The starting design is a 90-residue helical minibinder that lays its second and third helices against an integrase from Bacillales. The structures and binding effects described here all come from computation, and none is a laboratory measurement.

Target sequence: MGQETITLTTTELKKVLVIEKLVAKSLTSEDAATALGLSKRQVLRLKARYIKEGAKGIVHKNRGRKPSHTIPESIREQVVSLYEQKYYGSNNSHLSELLEEHEQLDLSVSSVRRILVVRFLNSVT

Starting binder sequence: SNELEELEAELKEEGYSPEEIKVKKLALLESQHAAEYNSMMRALRAFVANMRASGSSPQDPANKAQLELFRSQFSNMFDYFLRQREEVLQ

The two are predicted to dock like this:
């Protein structure tokens, strides 16, 4: 396989490997979603893009994807604003899906939980 | 032993592949994370509601200390589940 122009982060490599198994029907979309920390809809969208474009189609142009240590403050503020203005009342799994689908924010459910509870605590203090 | 160990033993007996077992263990972890998050969130909301109903300030030293304890508890939960997830994936 010619990977001449793409260097993948650990997260991007995991995404490619899981989506390859989904395309090969070695995993269900539900199991792939759980393995990647994404919604089922996000996974199906990645599957479609992988089929069309290969690994290139599922690597973000913006390398600001949720790293394991910290999500940038600007992204956290964007998520809070969208939740408060557009998606209030959504559970965290559904919010993760809505952010990816409509806002091009590729965040795990755990990241969404962390962002919102920190916002809540900050608003109280 | 914990639920992940019990699940893994059951799945091995049923003949699931190592990769299928890994994916199902991750699903169990997510369920546990969601349950613990929701439980802690209910406790936090109840504390805040009681604080507001009593008219006490979040700046009162006792309230401030309790809110910082909540911050630490959530941070520990997120770190715990991140480490558990990484362990399953290795």

Binder M41, L44, V48, L67, F74 and F78 gather around a nonpolar stretch of target helix formed by V117, F120, L121 and V124. Nearby, binder E30 and D79 form salt bridges with target R113 and R114, respectively, while binder R71 hydrogen-bonds to target L121, N122 and T125. Farther along, binder V23, L26 and A27 meet target L27, A35 and T34.

Each mutant is compared with the parent, the best design up to that point. All substitutions are in the binder.

## Positions 23, 51 and 59

Binder V23 rests on target L27, M51 grazes target V124, and Q59 hydrogen-bonds to the backbone of target T125. What comes of V23->M + M51->V + Q59->Y?

The mutant ranks about level with the parent, which stays. M23 and V51 find no steady partner, while Y59 lies against target T125. These peripheral contacts may matter little, or gains and losses may cancel.

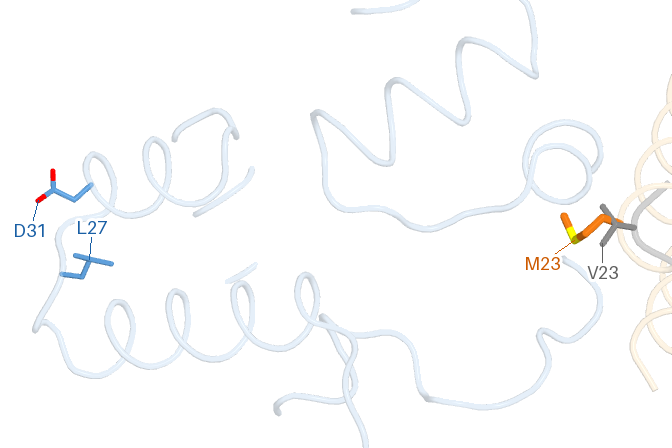
V23->M near target L27 and D31, with the old side chain gray, the new one orange and target residues blue. Each close-up shows one of several predicted models, with close polar atoms joined by dashes; the text counts only contacts that most of the models share.

## Positions 44, 45 and 59

Binder L44 sits against target F120 and L121, R45 just reaches F120, and Q59 bonds to the target backbone. How does L44->M + R45->Q + Q59->R fare?

It ranks worse. M44 and Q45 keep much the same contacts, but R59 has no lasting partner, and binder R71 loses its bond to the backbone of target L121. The missing hydrogen bonds may contribute, though no single substitution can be blamed.

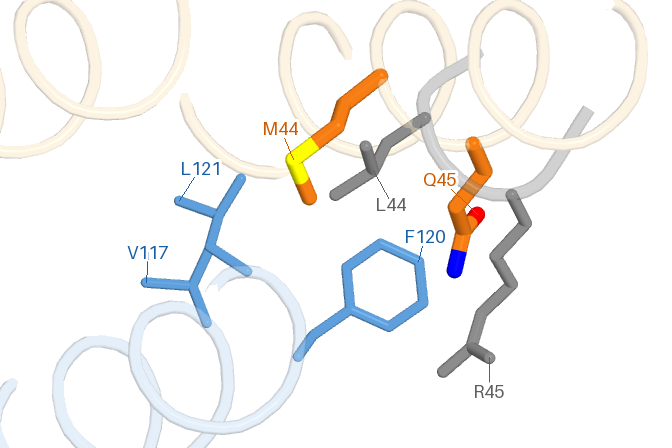
L44->M and R45->Q beside target V117, F120 and L121.

## Leucine at 71

Binder R71 lies on target L121 and hydrogen-bonds to its backbone, as well as to target N122 and T125. What does R71->L do?

The predicted effect is negative. Leucine still touches target L121, but its side chain cannot form hydrogen bonds, and binder Q59 and L67 also lose hold of target T125. Arginine probably secures this end of the target helix through its polar tip.

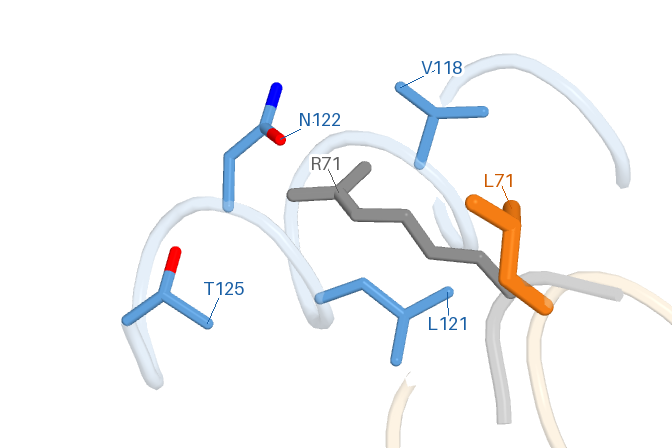
R71->L with target V118, L121, N122 and T125.

## The nonpolar face of helix 3

Binder L67 touches target V124 and T125, F74 touches V117, and F78 spans R113, R114 and V117. Where does L67->F + F74->Y + F78->M rank?

It scores far below the parent. F67 and Y74 keep their predecessors' partners, but M78 only brushes target R114, and binder R71 loses its bonds to target L121 and N122. Removing the broad ring at 78 is one plausible cause, and crowding by the larger residues is another.

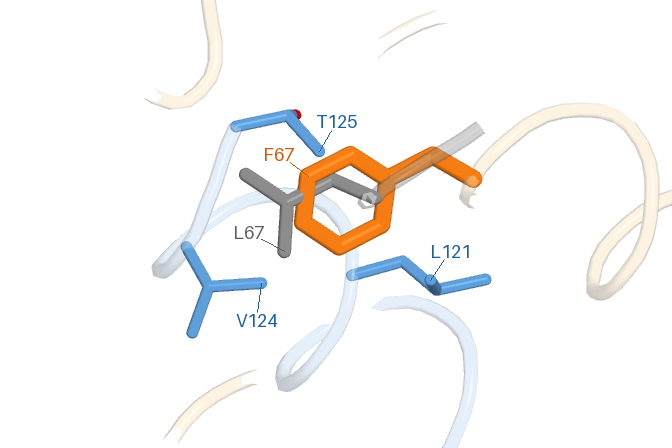
L67->F beside target L121, V124 and T125.

## Methionine at 30

Binder E30 forms a salt bridge with target R113. How does the design respond to E30->M?

The ranking hardly moves, and the parent is retained. Methionine gives up the bridge and settles against target T34. Packing by a long, flexible side chain may make up for the lost charge pair.

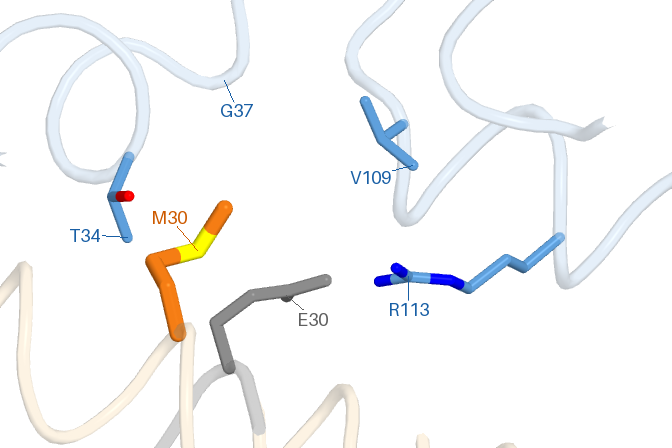
E30->M among target T34, G37, V109 and R113.

## Positions 44, 67 and 71

Binder L44 and L67 cover target F120, L121, V124 and T125, with R71 supplying hydrogen bonds alongside. What follows from the chemically conservative L44->M + L67->V + R71->K?

This mutant ranks worse. M44 adds target V117, but the shorter V67 loses V124, and K71 hydrogen-bonds only to N122. Lysine preserves the charge without arginine's broad spread of donors, which may be part of the cost.

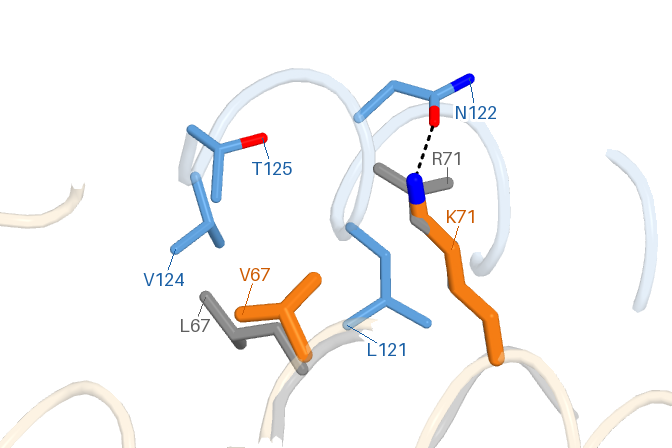
R71->K and L67->V near target L121, N122, V124 and T125, with the old binder laid onto the new pose.

## Along helix 2

Binder A27 touches target T34, Y37 lies on target R113 and V117, and V48 meets target F120 and V124. What is the effect of A27->K + Y37->N + V48->K?

The prediction is strongly negative. No reliable binding arrangement emerges, so new contacts cannot be read. A charge at 48 would face nonpolar target residues and asparagine would cover less surface than tyrosine, but both explanations are conjecture.

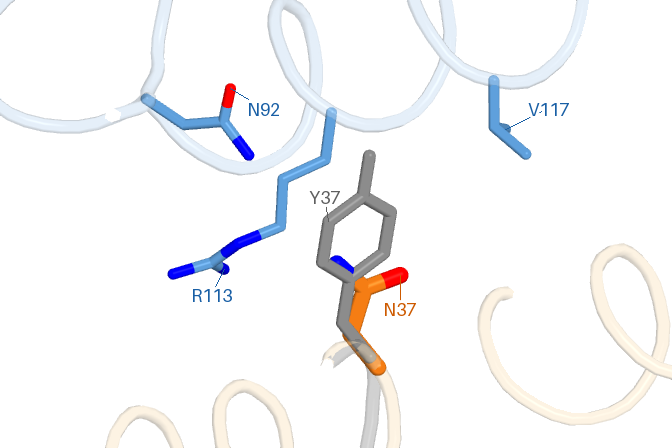
Y37->N near target N92, R113 and V117, with the mutant laid onto the parent's pose.

## Positions 27, 37 and 78

The rings of binder Y37 and F78 both lie against target R113 and V117, and A27 meets target T34. How does A27->V + Y37->D + F78->I compare?

It scores below the parent. V27 touches target D31 and A35, D37 forms salt bridges with target R113 and R114, and I78 sits among target I71, R76, R114 and I115. Meanwhile, binder L44 and V48 leave target F120. The new charge pairs apparently do not repay the lost nonpolar packing.

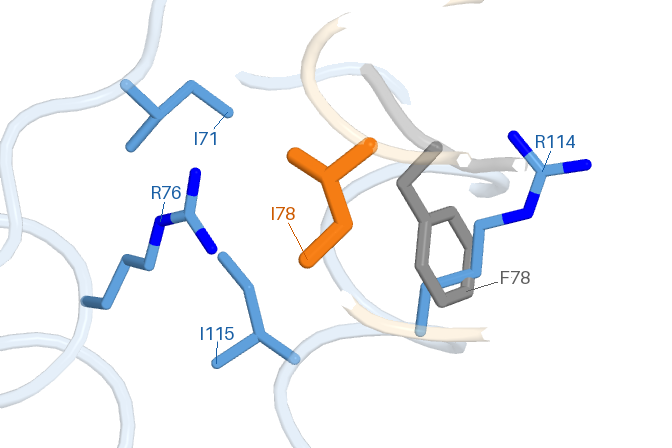
F78->I among target I71, R76, R114 and I115, with the old binder laid onto the new pose.

## Tryptophan at 74

Binder F74 rests on target V117. What happens with the larger ring of F74->W?

The mutant ranks worse. Tryptophan keeps target V117 and also reaches L121, so the contacts do not explain the decline. The bulkier ring may fit this site less comfortably.

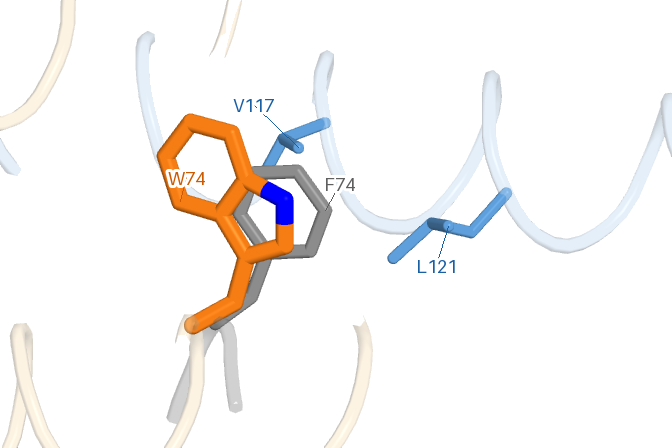
F74->W beside target V117 and L121.

## Positions 13, 27 and 85

Binder E13 has no steady target contact, A27 touches target T34, and R85 sits near the like-charged target K14. What does E13->A + A27->I + R85->Q bring?

It ranks better and becomes the parent. A13 stays off the interface, I27 spreads across target D31, T34 and A35, and Q85 hydrogen-bonds to target K14. Binder E19, K22 and V23 also pick up target L17, although binder D79's salt bridge and R71's backbone bond drop out. Fuller packing and relief of charge repulsion are both plausible reasons, but their shares cannot be separated.

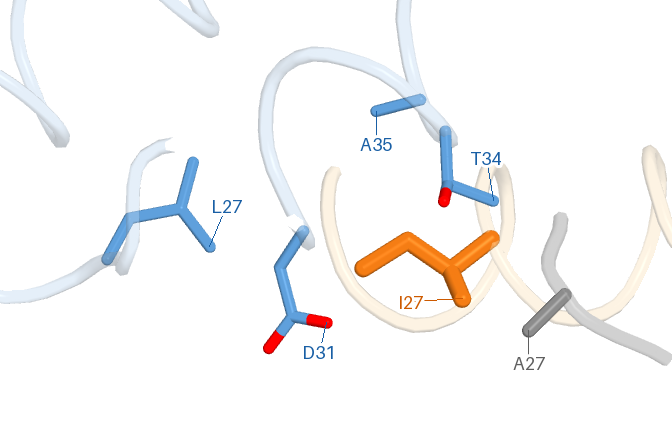
A27->I with target L27, D31, T34 and A35.

## Positions 23, 38 and 71

Binder V23 now touches target L17, V18 and L27, N38 has no steady partner, and R71 meets target L121 and N122. How does V23->Y + N38->S + R71->N turn out?

The predicted effect is negative. The binder shifts, with Y23 moving to target L13 and S38 still making no lasting contact. N71 keeps target L121 but loses the bond to N122. Tyrosine may be too large for the valine's site, and asparagine too short to stand in for arginine.

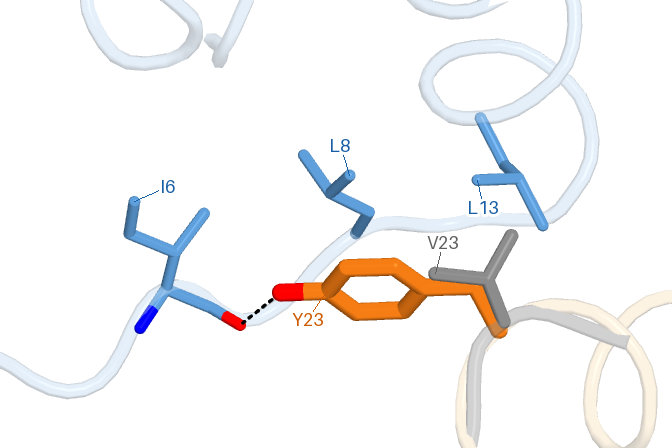
V23->Y near target I6, L8 and L13, with the old binder laid onto the new pose.

## Positions 19, 30 and 67

Binder E19 lies on target L17 and K21, E30 touches target T34 and pairs with R113, and L67 meets target V124 and T125. What becomes of the design with E19->D + E30->L + L67->F?

It falls far below the parent, and the prediction yields no dependable pose. L67->F has now appeared in two much poorer mutants, which casts suspicion on it, but both times it has company.

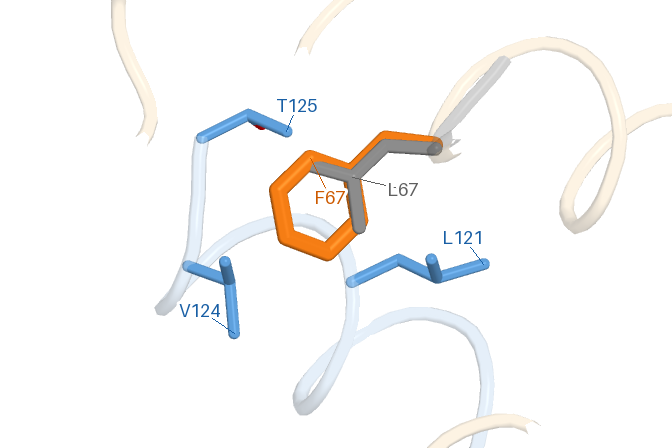
L67->F near target L121, V124 and T125, with the mutant laid onto the parent's pose.

## Positions 30, 70 and 78

Binder E30 bridges to target R113, F70 grazes target L121, and F78 covers target R113, R114 and V117. How do the close relatives in E30->D + F70->Y + F78->Y perform?

Together they rank worse. D30 only skims target T34, G37 and R113, Y70 still grazes L121, and Y78 retains just R114. Shorter reach at 30 and an added hydroxyl at 78 could each loosen the fit.

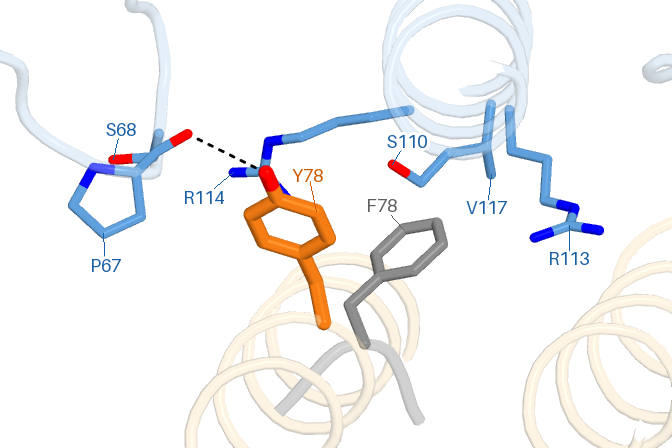
F78->Y with target P67, S68, S110, R113, R114 and V117.

## Tyrosine at 45

In the current parent, binder R45 leans on target F120. What does R45->Y change?

The mutant scores above the parent and takes its place. Tyrosine keeps the F120 contact, and an aromatic ring probably suits that nonpolar neighbor better than a flexible, charged chain does. Elsewhere, binder H33 hydrogen-bonds to target S110, and Y37 trades a bond to the backbone of target R113 for one to N92, so some benefit may be indirect.

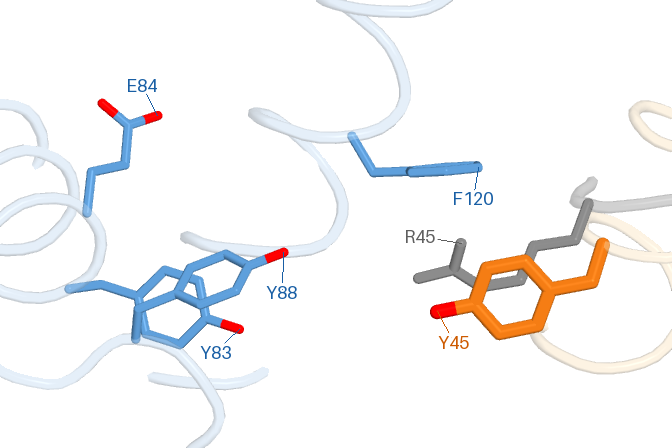
R45->Y near target Y83, E84, Y88 and F120.

## Asparagine at 30

Binder E30 now touches target T34 and G37 while pairing with R113. Where does E30->N leave the design?

The predicted effect is strongly negative. Asparagine hydrogen-bonds to the backbone of target T34 and A35, but the salt bridge goes, and binder H33 and F81 both lose target S110. Since uncharged methionine is tolerated in the starting design, charge alone is an unlikely explanation. Side-chain length may matter more.

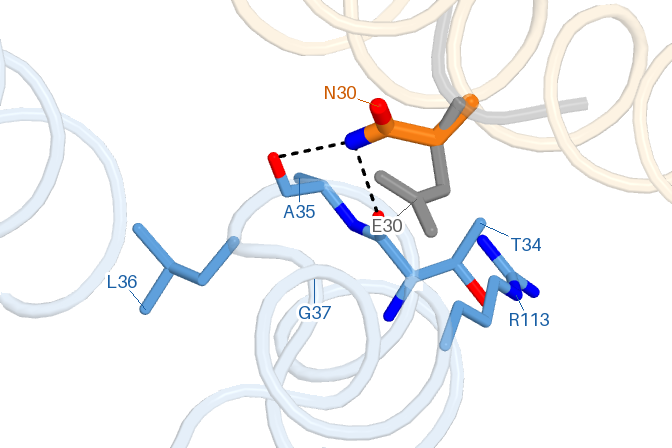
E30->N among target T34, A35, L36, G37 and R113.

## Positions 51, 74 and 81

Binder M51 brushes target V124, F74 rests on target V117, and F81 lies against target S110. What results from M51->E + F74->R + F81->I?

The mutant ranks far worse, with no trustworthy placement on the target. Arginine at 74 would bring a charge to nonpolar V117, near the target's own arginines. That looks unfavorable, though the other substitutions may contribute too.

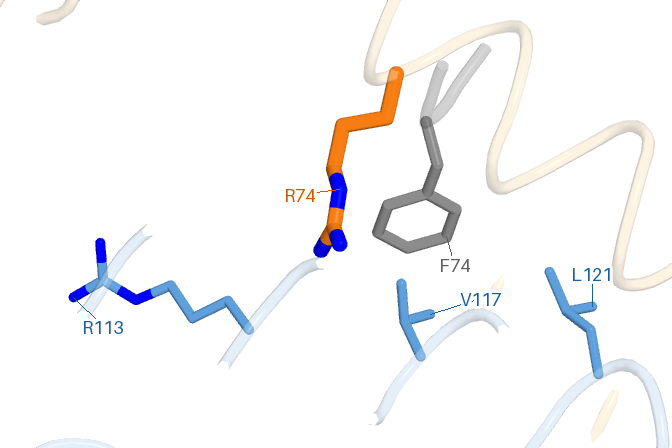
F74->R near target R113, V117 and L121, with the mutant laid onto the parent's pose.

## Arginine at 87

Binder E87 makes no steady contact with the target. What does the charge reversal E87->R do?

It scores below the parent. Arginine finds no partner either, so contacts offer no explanation. Long-range repulsion from the target's basic residues is one possibility, and an effect on the binder's own fold is another.

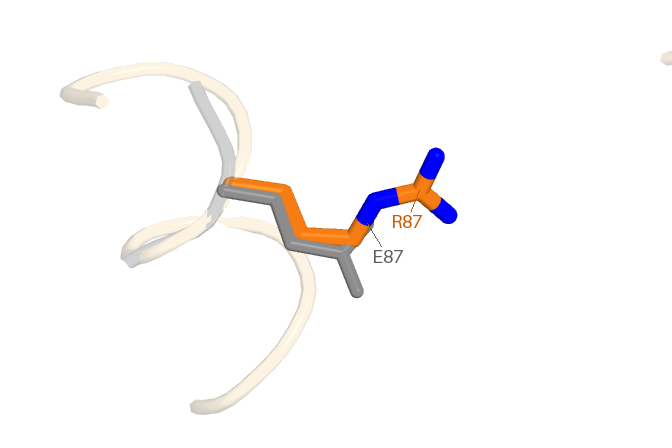
E87->R, with no target residue close enough to be drawn.

## Positions 37, 58 and 78

Binder Y37 bonds to target N92 and lies on R113, P58 touches target V124, and F78 spans target R113, R114 and V117. How does the more polar Y37->Q + P58->H + F78->N rank?

It ranks worse. All three new residues form hydrogen bonds: Q37 to target S110 and R113, H58 to the backbone of target V124 and T125, and N78 to target R114. However, position 78 no longer covers V117, and binder E30 loses its salt bridge. The new bonds seem a poor exchange for aromatic packing.

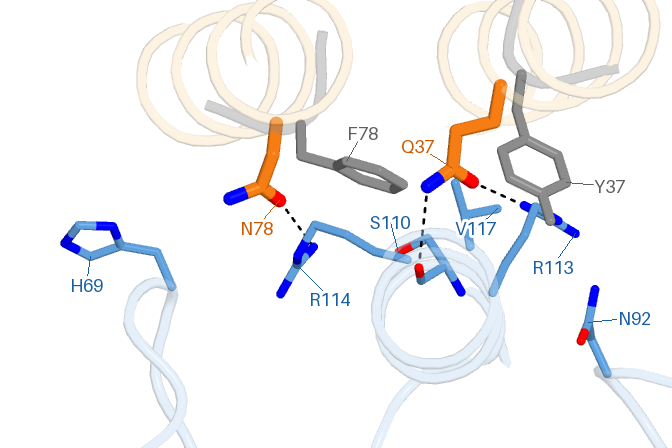
Y37->Q and F78->N with target H69, N92, S110, R113, R114 and V117.

## Glutamate at 82

Binder L82 lightly touches target H69 and R114. What comes of placing an acid here with L82->E?

The mutant scores far below the parent. Glutamate only grazes target H69 and forms no bridge to R114. Binder D79 loses its own bridge to that arginine, and H33 loses its bond to target S110. Leucine may support the surrounding packing more than its light target contacts suggest.

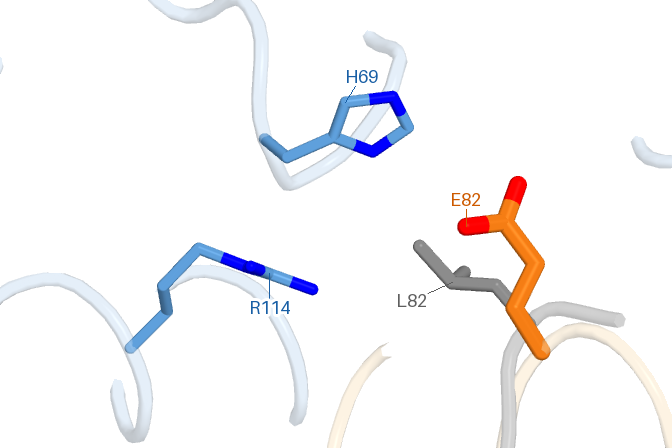
L82->E beside target H69 and R114.

## What the predictions favor

The best design overall carries E13->A + A27->I + R85->Q + R45->Y. It ranks far better than the start, and its predicted interface is confident.

Final binder sequence: SNELEELEAELKAEGYSPEEIKVKKLILLESQHAAEYNSMMRALYAFVANMRASGSSPQDPANKAQLELFRSQFSNMFDYFLRQQEEVLQ

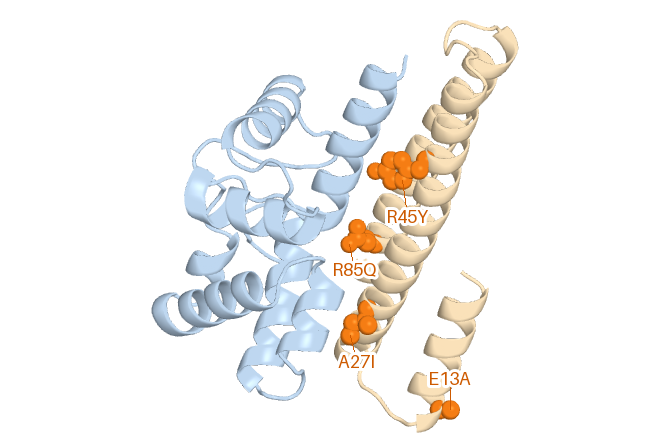
The whole final complex, with the target pale blue, the binder pale orange and side chains that differ from the start as orange spheres.

The predictions favor nonpolar cover for target V117, F120, L121 and V124, supplied by binder M41, L44, V48, L67 and F74, with tyrosine at 45 beside target F120. Binder Y37 and F78 lay their rings against the target's arginines, and every mutant replacing either ranks worse, though always with other substitutions present.

Around that core, the predictions favor arginine at binder 71 for hydrogen bonds to target N122 and T125, and a long side chain at binder 30, where glutamate reaches target R113. Binder H33 and D79 add polar links to target S110 and R114. Isoleucine at binder 27, against target D31, T34 and A35, and neutral glutamine at 85, beside target K14, are favored as part of a set with A13.

The changes to avoid, by these predictions, are short polar residues at binder 30, a larger ring at 74, an acid at 82, arginine at 87, and charges facing the target's nonpolar patch. New hydrogen bonds or salt bridges are not favored when they come at the expense of well-fitted packing.